Target, an E3 ubiquitin-protein ligase from Phytophthora (possibly a single domain of it): MAARDACWWLSPWKKLDQEWQAACARGQQQLAKVADSVQKTTLDEKRRQRYEMILLEVLSMYEHELVAKSLIASDIFECFKHETVTIYLASWQMQPHIDRQRLEELETLIQNDLHYQTQKPRR

Starting design, a minibinder of 66 residues: MSEEEKKESLEKIIKELEELKEKASGELREEIEETIYALKANEGNVTGNILYIAKLLLSAVKKRMQ

The site is a mostly helical surface of the target, where nonpolar L71, I72, I87, M94 and P96 and aromatic Y88 lie among polar residues and the acids E83 and D99. Helix 2 of the starting binder rests on target E83, T84 and I87, while helix 3 stretches from target L71 across to M94, P96 and H97.

All structures and binding outcomes described here come from computation, and none from laboratory measurement. Each round alters the running best, which at first is the starting design.

## Round 1: A60V

Is predicted binding to the target diminished in the A60V variant?

Prediction: No, it is about the same, and the starting design stays. Binder A60, in helix 3, rests against target M94 and P96. Valine offers these nonpolar neighbours a larger, branched side chain, but the variant cannot be placed reliably, so how it fits is unknown.

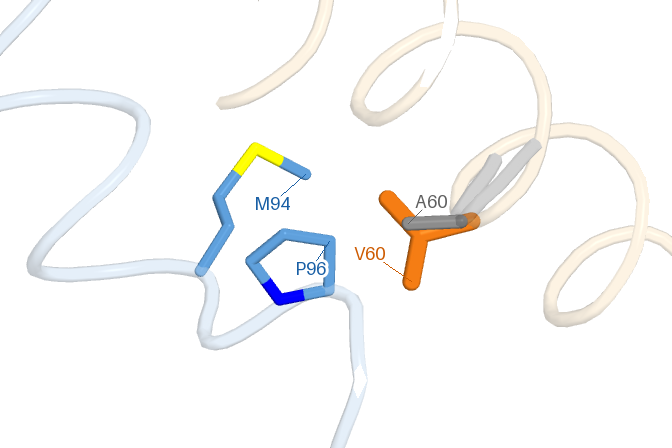
A60V beside target M94 and P96, with the old side chain in gray, the new one in orange and target residues in blue. In every panel, a dashed line is a polar contact in that particular model; a bond that most other predictions lack is treated as absent in the text.

## Round 2: A41H

Is A41H expected to make this design a weaker binder?

Prediction: No, binding is essentially unchanged, and A41 is retained. At this helix 2 position, histidine leans on target E83 just as alanine does. Elsewhere, target I87 gains contact with binder I50 and loses it with L57, an exchange that may be roughly even.

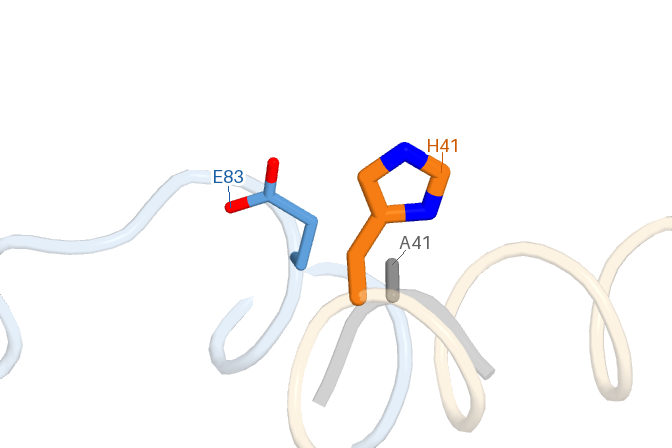
A41H next to target E83.

## Round 3: S9I and Y52F

Is the pairing of S9I and Y52F an upgrade?

Prediction: No, a downgrade, and neither is kept. Binder S9, in helix 1, has no lasting contact with the target, while Y52, in helix 3, lies against target L71. The variant has no dependable bound arrangement. Losing the tyrosine hydroxyl or adding nonpolar bulk to helix 1 could be responsible, and the two effects cannot be separated.

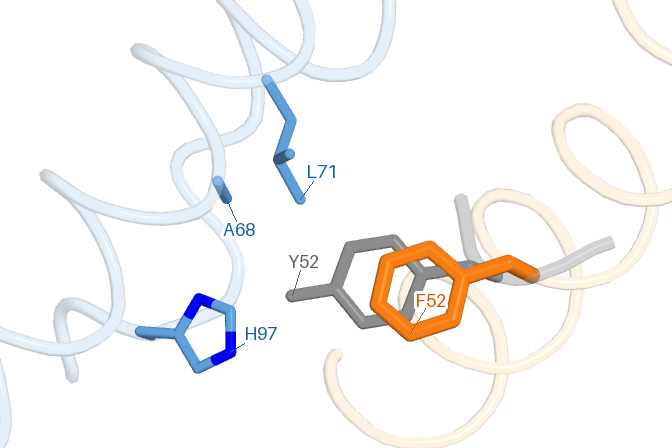
Y52F with target A68, L71 and H97.

## Round 4: N45E

Is modelled binding diminished in the N45E variant?

Prediction: No, it holds about level, and the running best stands. Binder position 45 is in a loop, where neither asparagine nor glutamate steadily engages the target. The added negative charge probably has little to act on.

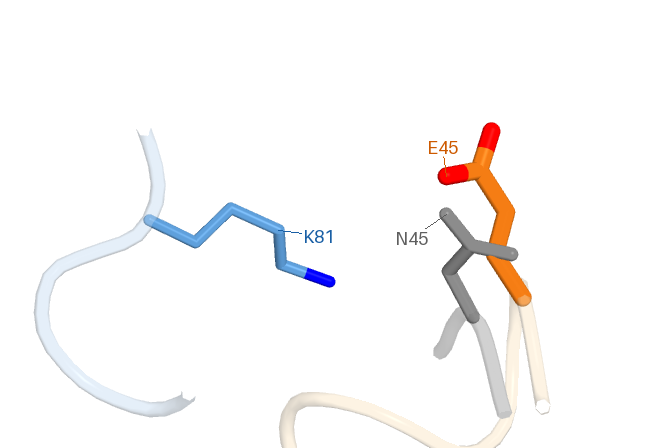
N45E shown with target K81.

## Round 5: R64L

Does R64L weaken computed binding?

Prediction: Yes, it is weaker, so arginine stays. Binder R64, near the end of helix 3, only grazes target M94. Leucine might seem a natural partner for methionine, yet the variant has no reliable placement. Arginine's reach or charge may matter more than its light contact suggests.

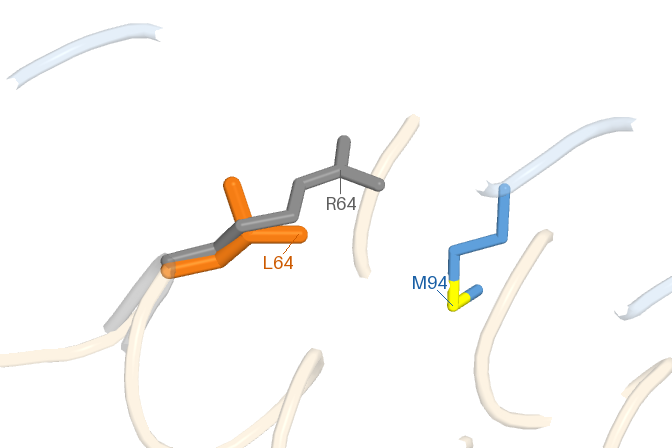
R64L near target M94, with the variant laid onto the earlier design's pose.

## Round 6: L57F and K63R

Is L57F together with K63R an upgrade?

Prediction: Yes, a large upgrade, and both helix 3 substitutions enter the running best. Binder L57 touches target I87 and S91, whereas F57 lies against A90 and M94, nonpolar partners that suit an aromatic ring. Binder K63 only brushes target D99. R63 presses against it, forms a salt bridge with it and hydrogen-bonds to the backbone of target P96, as arginine's broad charged tip can serve several acceptors at once.

Binder A38 also gains target T86 and binder R64 settles onto M94, while binder I53 loses S91. Either substitution, or both, could account for the gain.

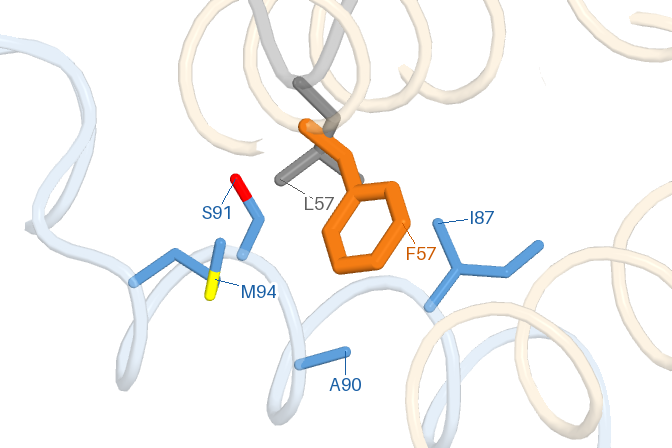
L57F among target I87, A90, S91 and M94.

## Round 7: L28R

Is predicted binding diminished in the L28R variant?

Prediction: Yes, diminished, and the substitution is dropped. Binder L28, in helix 2, skims target M94, and arginine finds no steady partner on the target. Binder R64 gains a hydrogen bond to the M94 backbone, but binder A38, I50 and I53 lose target E83, T84 and L71, respectively. Such scattered losses suggest that leucine helps hold the helices in position.

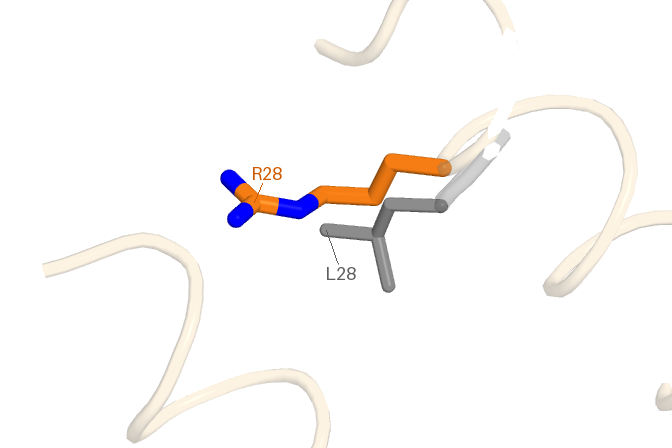
L28R, with the old binder laid onto the new pose and no target residue near enough to draw.

## Round 8: R64Y

Is R64Y expected to make the design a weaker binder?

Prediction: Yes, weaker, and R64 remains. In the running best, this arginine lies along target M94. Tyrosine gives up that contact, and a new backbone hydrogen bond from binder I53 to target S91 does not compensate. With leucine also faring worse, the position seems to prefer a long, flexible, charged side chain.

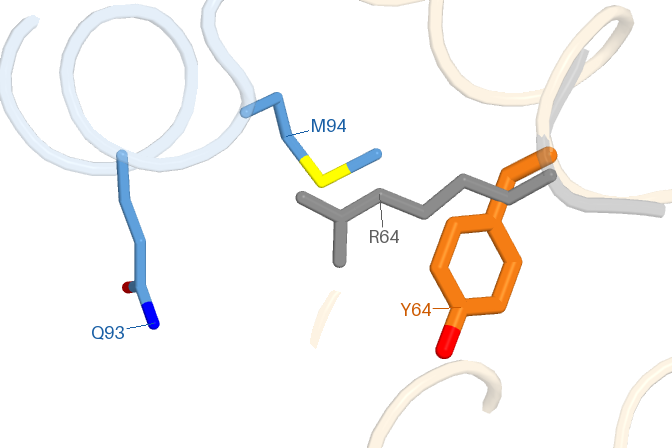
R64Y beside target Q93 and M94.

## Round 9: V61A

Is V61A an upgrade?

Prediction: No, a downgrade, so valine is kept. Both side chains barely reach target M94 from helix 3, and binder I53 again gains a backbone hydrogen bond to target S91. These contacts do not explain the decline. Valine may support the binder's own packing.

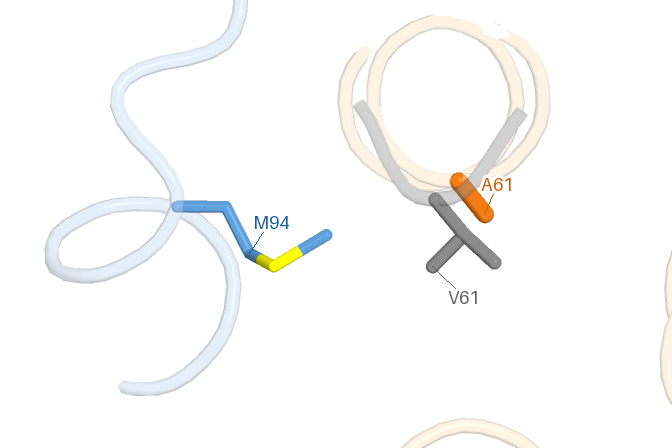
V61A near target M94.

## Round 10: I50R

Is computed binding diminished in the I50R variant?

Prediction: Yes, greatly diminished, and I50 stays. This helix 3 isoleucine sits against target T84, and with arginine the binder can no longer be positioned with confidence. A long, charged side chain probably fits poorly where a compact nonpolar one meets the target, since burying a charge is costly.

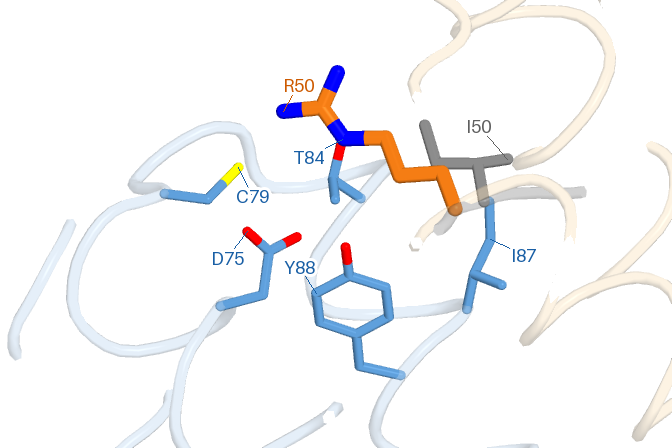
I50R with target D75, C79, T84, I87 and Y88.

## Round 11: E34Y and F57H

Do E34Y and F57H weaken modelled binding?

Prediction: Yes, it is far weaker, and both are discarded. Binder E34, in helix 2, has only glancing contact with target T86, while F57 covers target A90 and M94. The variant yields no trustworthy complex. Polar histidine is plausibly a poor match for that nonpolar patch, though the bulky tyrosine may share the blame.

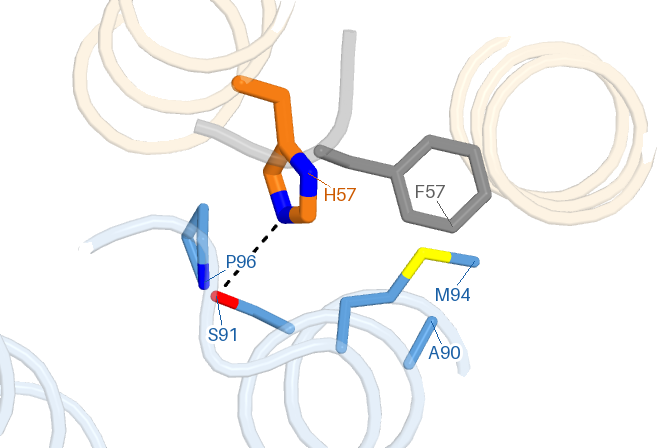
F57H among target A90, S91, M94 and P96.

## Round 12: A38R and I53M

Is the combination of A38R and I53M an upgrade?

Prediction: No, a severe downgrade, and the running best is unchanged. Binder A38 tucks helix 2 against target E83, T86 and I87, while I53 extends from helix 3 to target L71, I72, I87 and Y88. The new contacts are too uncertain to read. Arginine may be too large despite the nearby acid, or flexible methionine may fill its space less well than isoleucine.

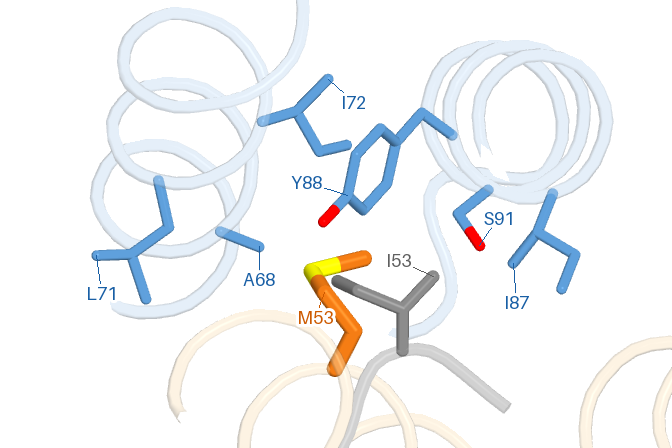
I53M surrounded by target A68, L71, I72, I87, Y88 and S91.

## Round 13: I53F

Is predicted binding diminished in the I53F variant?

Prediction: No, it is enhanced, and I53F joins the running best. Phenylalanine keeps target L71, I72 and Y88, gives up I87, and reaches A68 and S91, with a backbone hydrogen bond to the latter. Binder N49 loses target L71. The broad, rigid ring likely fills this largely nonpolar hollow more completely than isoleucine.

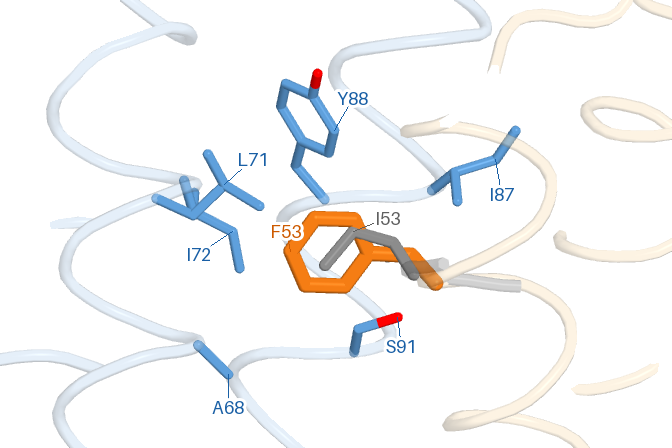
I53F surrounded by target A68, L71, I72, I87, Y88 and S91.

## Round 14: A38S and A41E

Are A38S and A41E expected to make a weaker binder?

Prediction: Yes, weaker, so both alanines remain. Binder S38 keeps alanine's contacts with target E83, T86 and I87. Binder E41 still touches E83, but brings like charges together and lacks A41's backbone hydrogen bond to target K81. Binder F53 also loses target L71. Repulsion is a plausible cause, although a cost from serine's polar hydroxyl cannot be excluded.

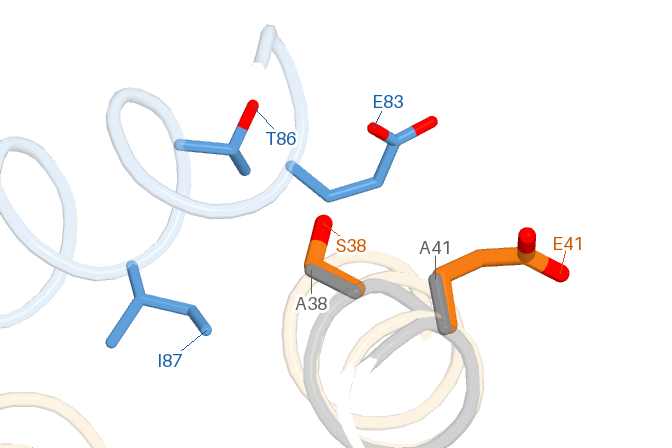
A38S and A41E facing target E83, T86 and I87.

## Round 15: N42A

Is N42A an upgrade?

Prediction: Yes, an upgrade, and it is carried forward. Binder N42, in helix 2, hydrogen-bonds to target T84 in the starting design, but by now merely brushes K81, E83, T84 and I87. Alanine lightly touches E83 and I87. Binder N49 gains target Y88 and binder R64 hydrogen-bonds to the M94 backbone, while binder I50 loses T84 and F53 loses its hydrogen bond to S91. Removing an underused polar group may let the helices seat better, and alanine also favors helical structure.

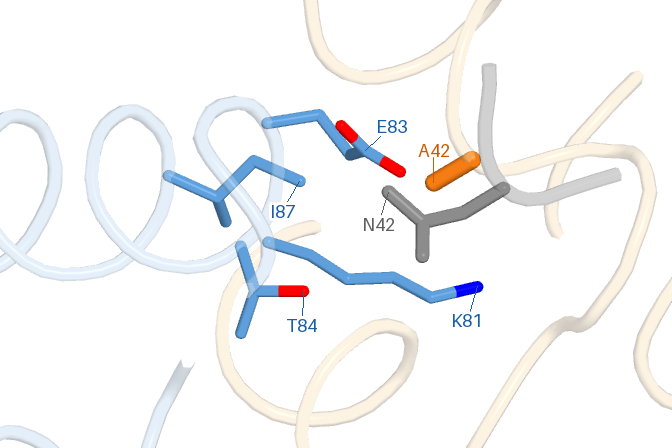
N42A with target K81, E83, T84 and I87.

## Round 16: L56R

Is modelled binding diminished in the L56R variant?

Prediction: Yes, sharply diminished, and leucine is retained. Both side chains reach from helix 3 to target P96 and H97, so the contacts alone do not account for the drop. One possibility is that arginine carries a charge into a sheltered spot without a partner to offset it.

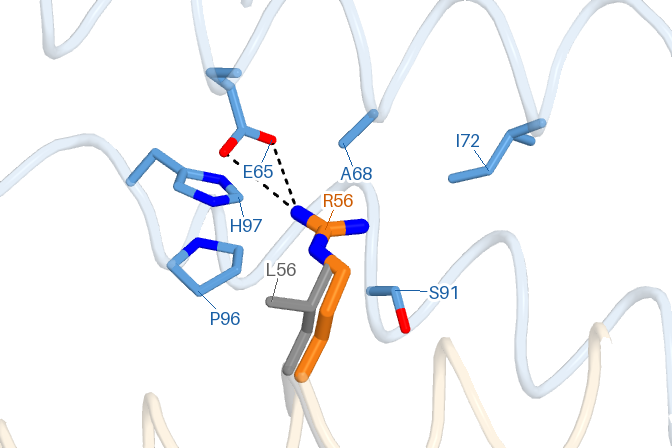
L56R with target E65, A68, I72, S91, P96 and H97.

## The overall best and what the target favors

The best design carries N42A, I53F, L57F and K63R. It is predicted to bind far better than the start, and its interface is modelled with confidence.

Final sequence: MSEEEKKESLEKIIKELEELKEKASGELREEIEETIYALKAAEGNVTGNILYFAKLFLSAVKRRMQ

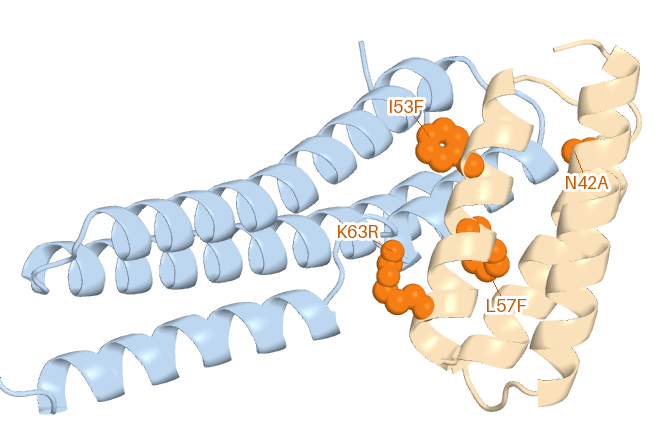
The whole final complex, with the target in pale blue, the binder in pale orange and side chains that differ from the start as orange spheres.

The predictions favor a nonpolar face on binder helix 3. It has an aromatic ring at 53 for target A68, L71, I72, Y88 and S91, isoleucine at 50 for target I87, and leucine at 56 for target P96 and H97. Phenylalanine at 57, over target A90 and M94, and arginine at 63, bridging target D99 and the P96 backbone, are favored as a pair. Arginine suits binder position 64, beside target M94, better than leucine or tyrosine.

On binder helix 2, the predictions favor small residues facing target E83, T86 and I87. This is clearest for alanine at 42 and more tentative at 38, while 41 tolerates histidine. Binder L28 and V61 are worth keeping despite their slight contact with the target.

Above all, the predictions argue against arginine at binder positions 50 and 56. Histidine at 57, arginine or serine at 38, methionine at 53 and an acid at 41 next to target E83 also call for caution, though each is seen only alongside another substitution.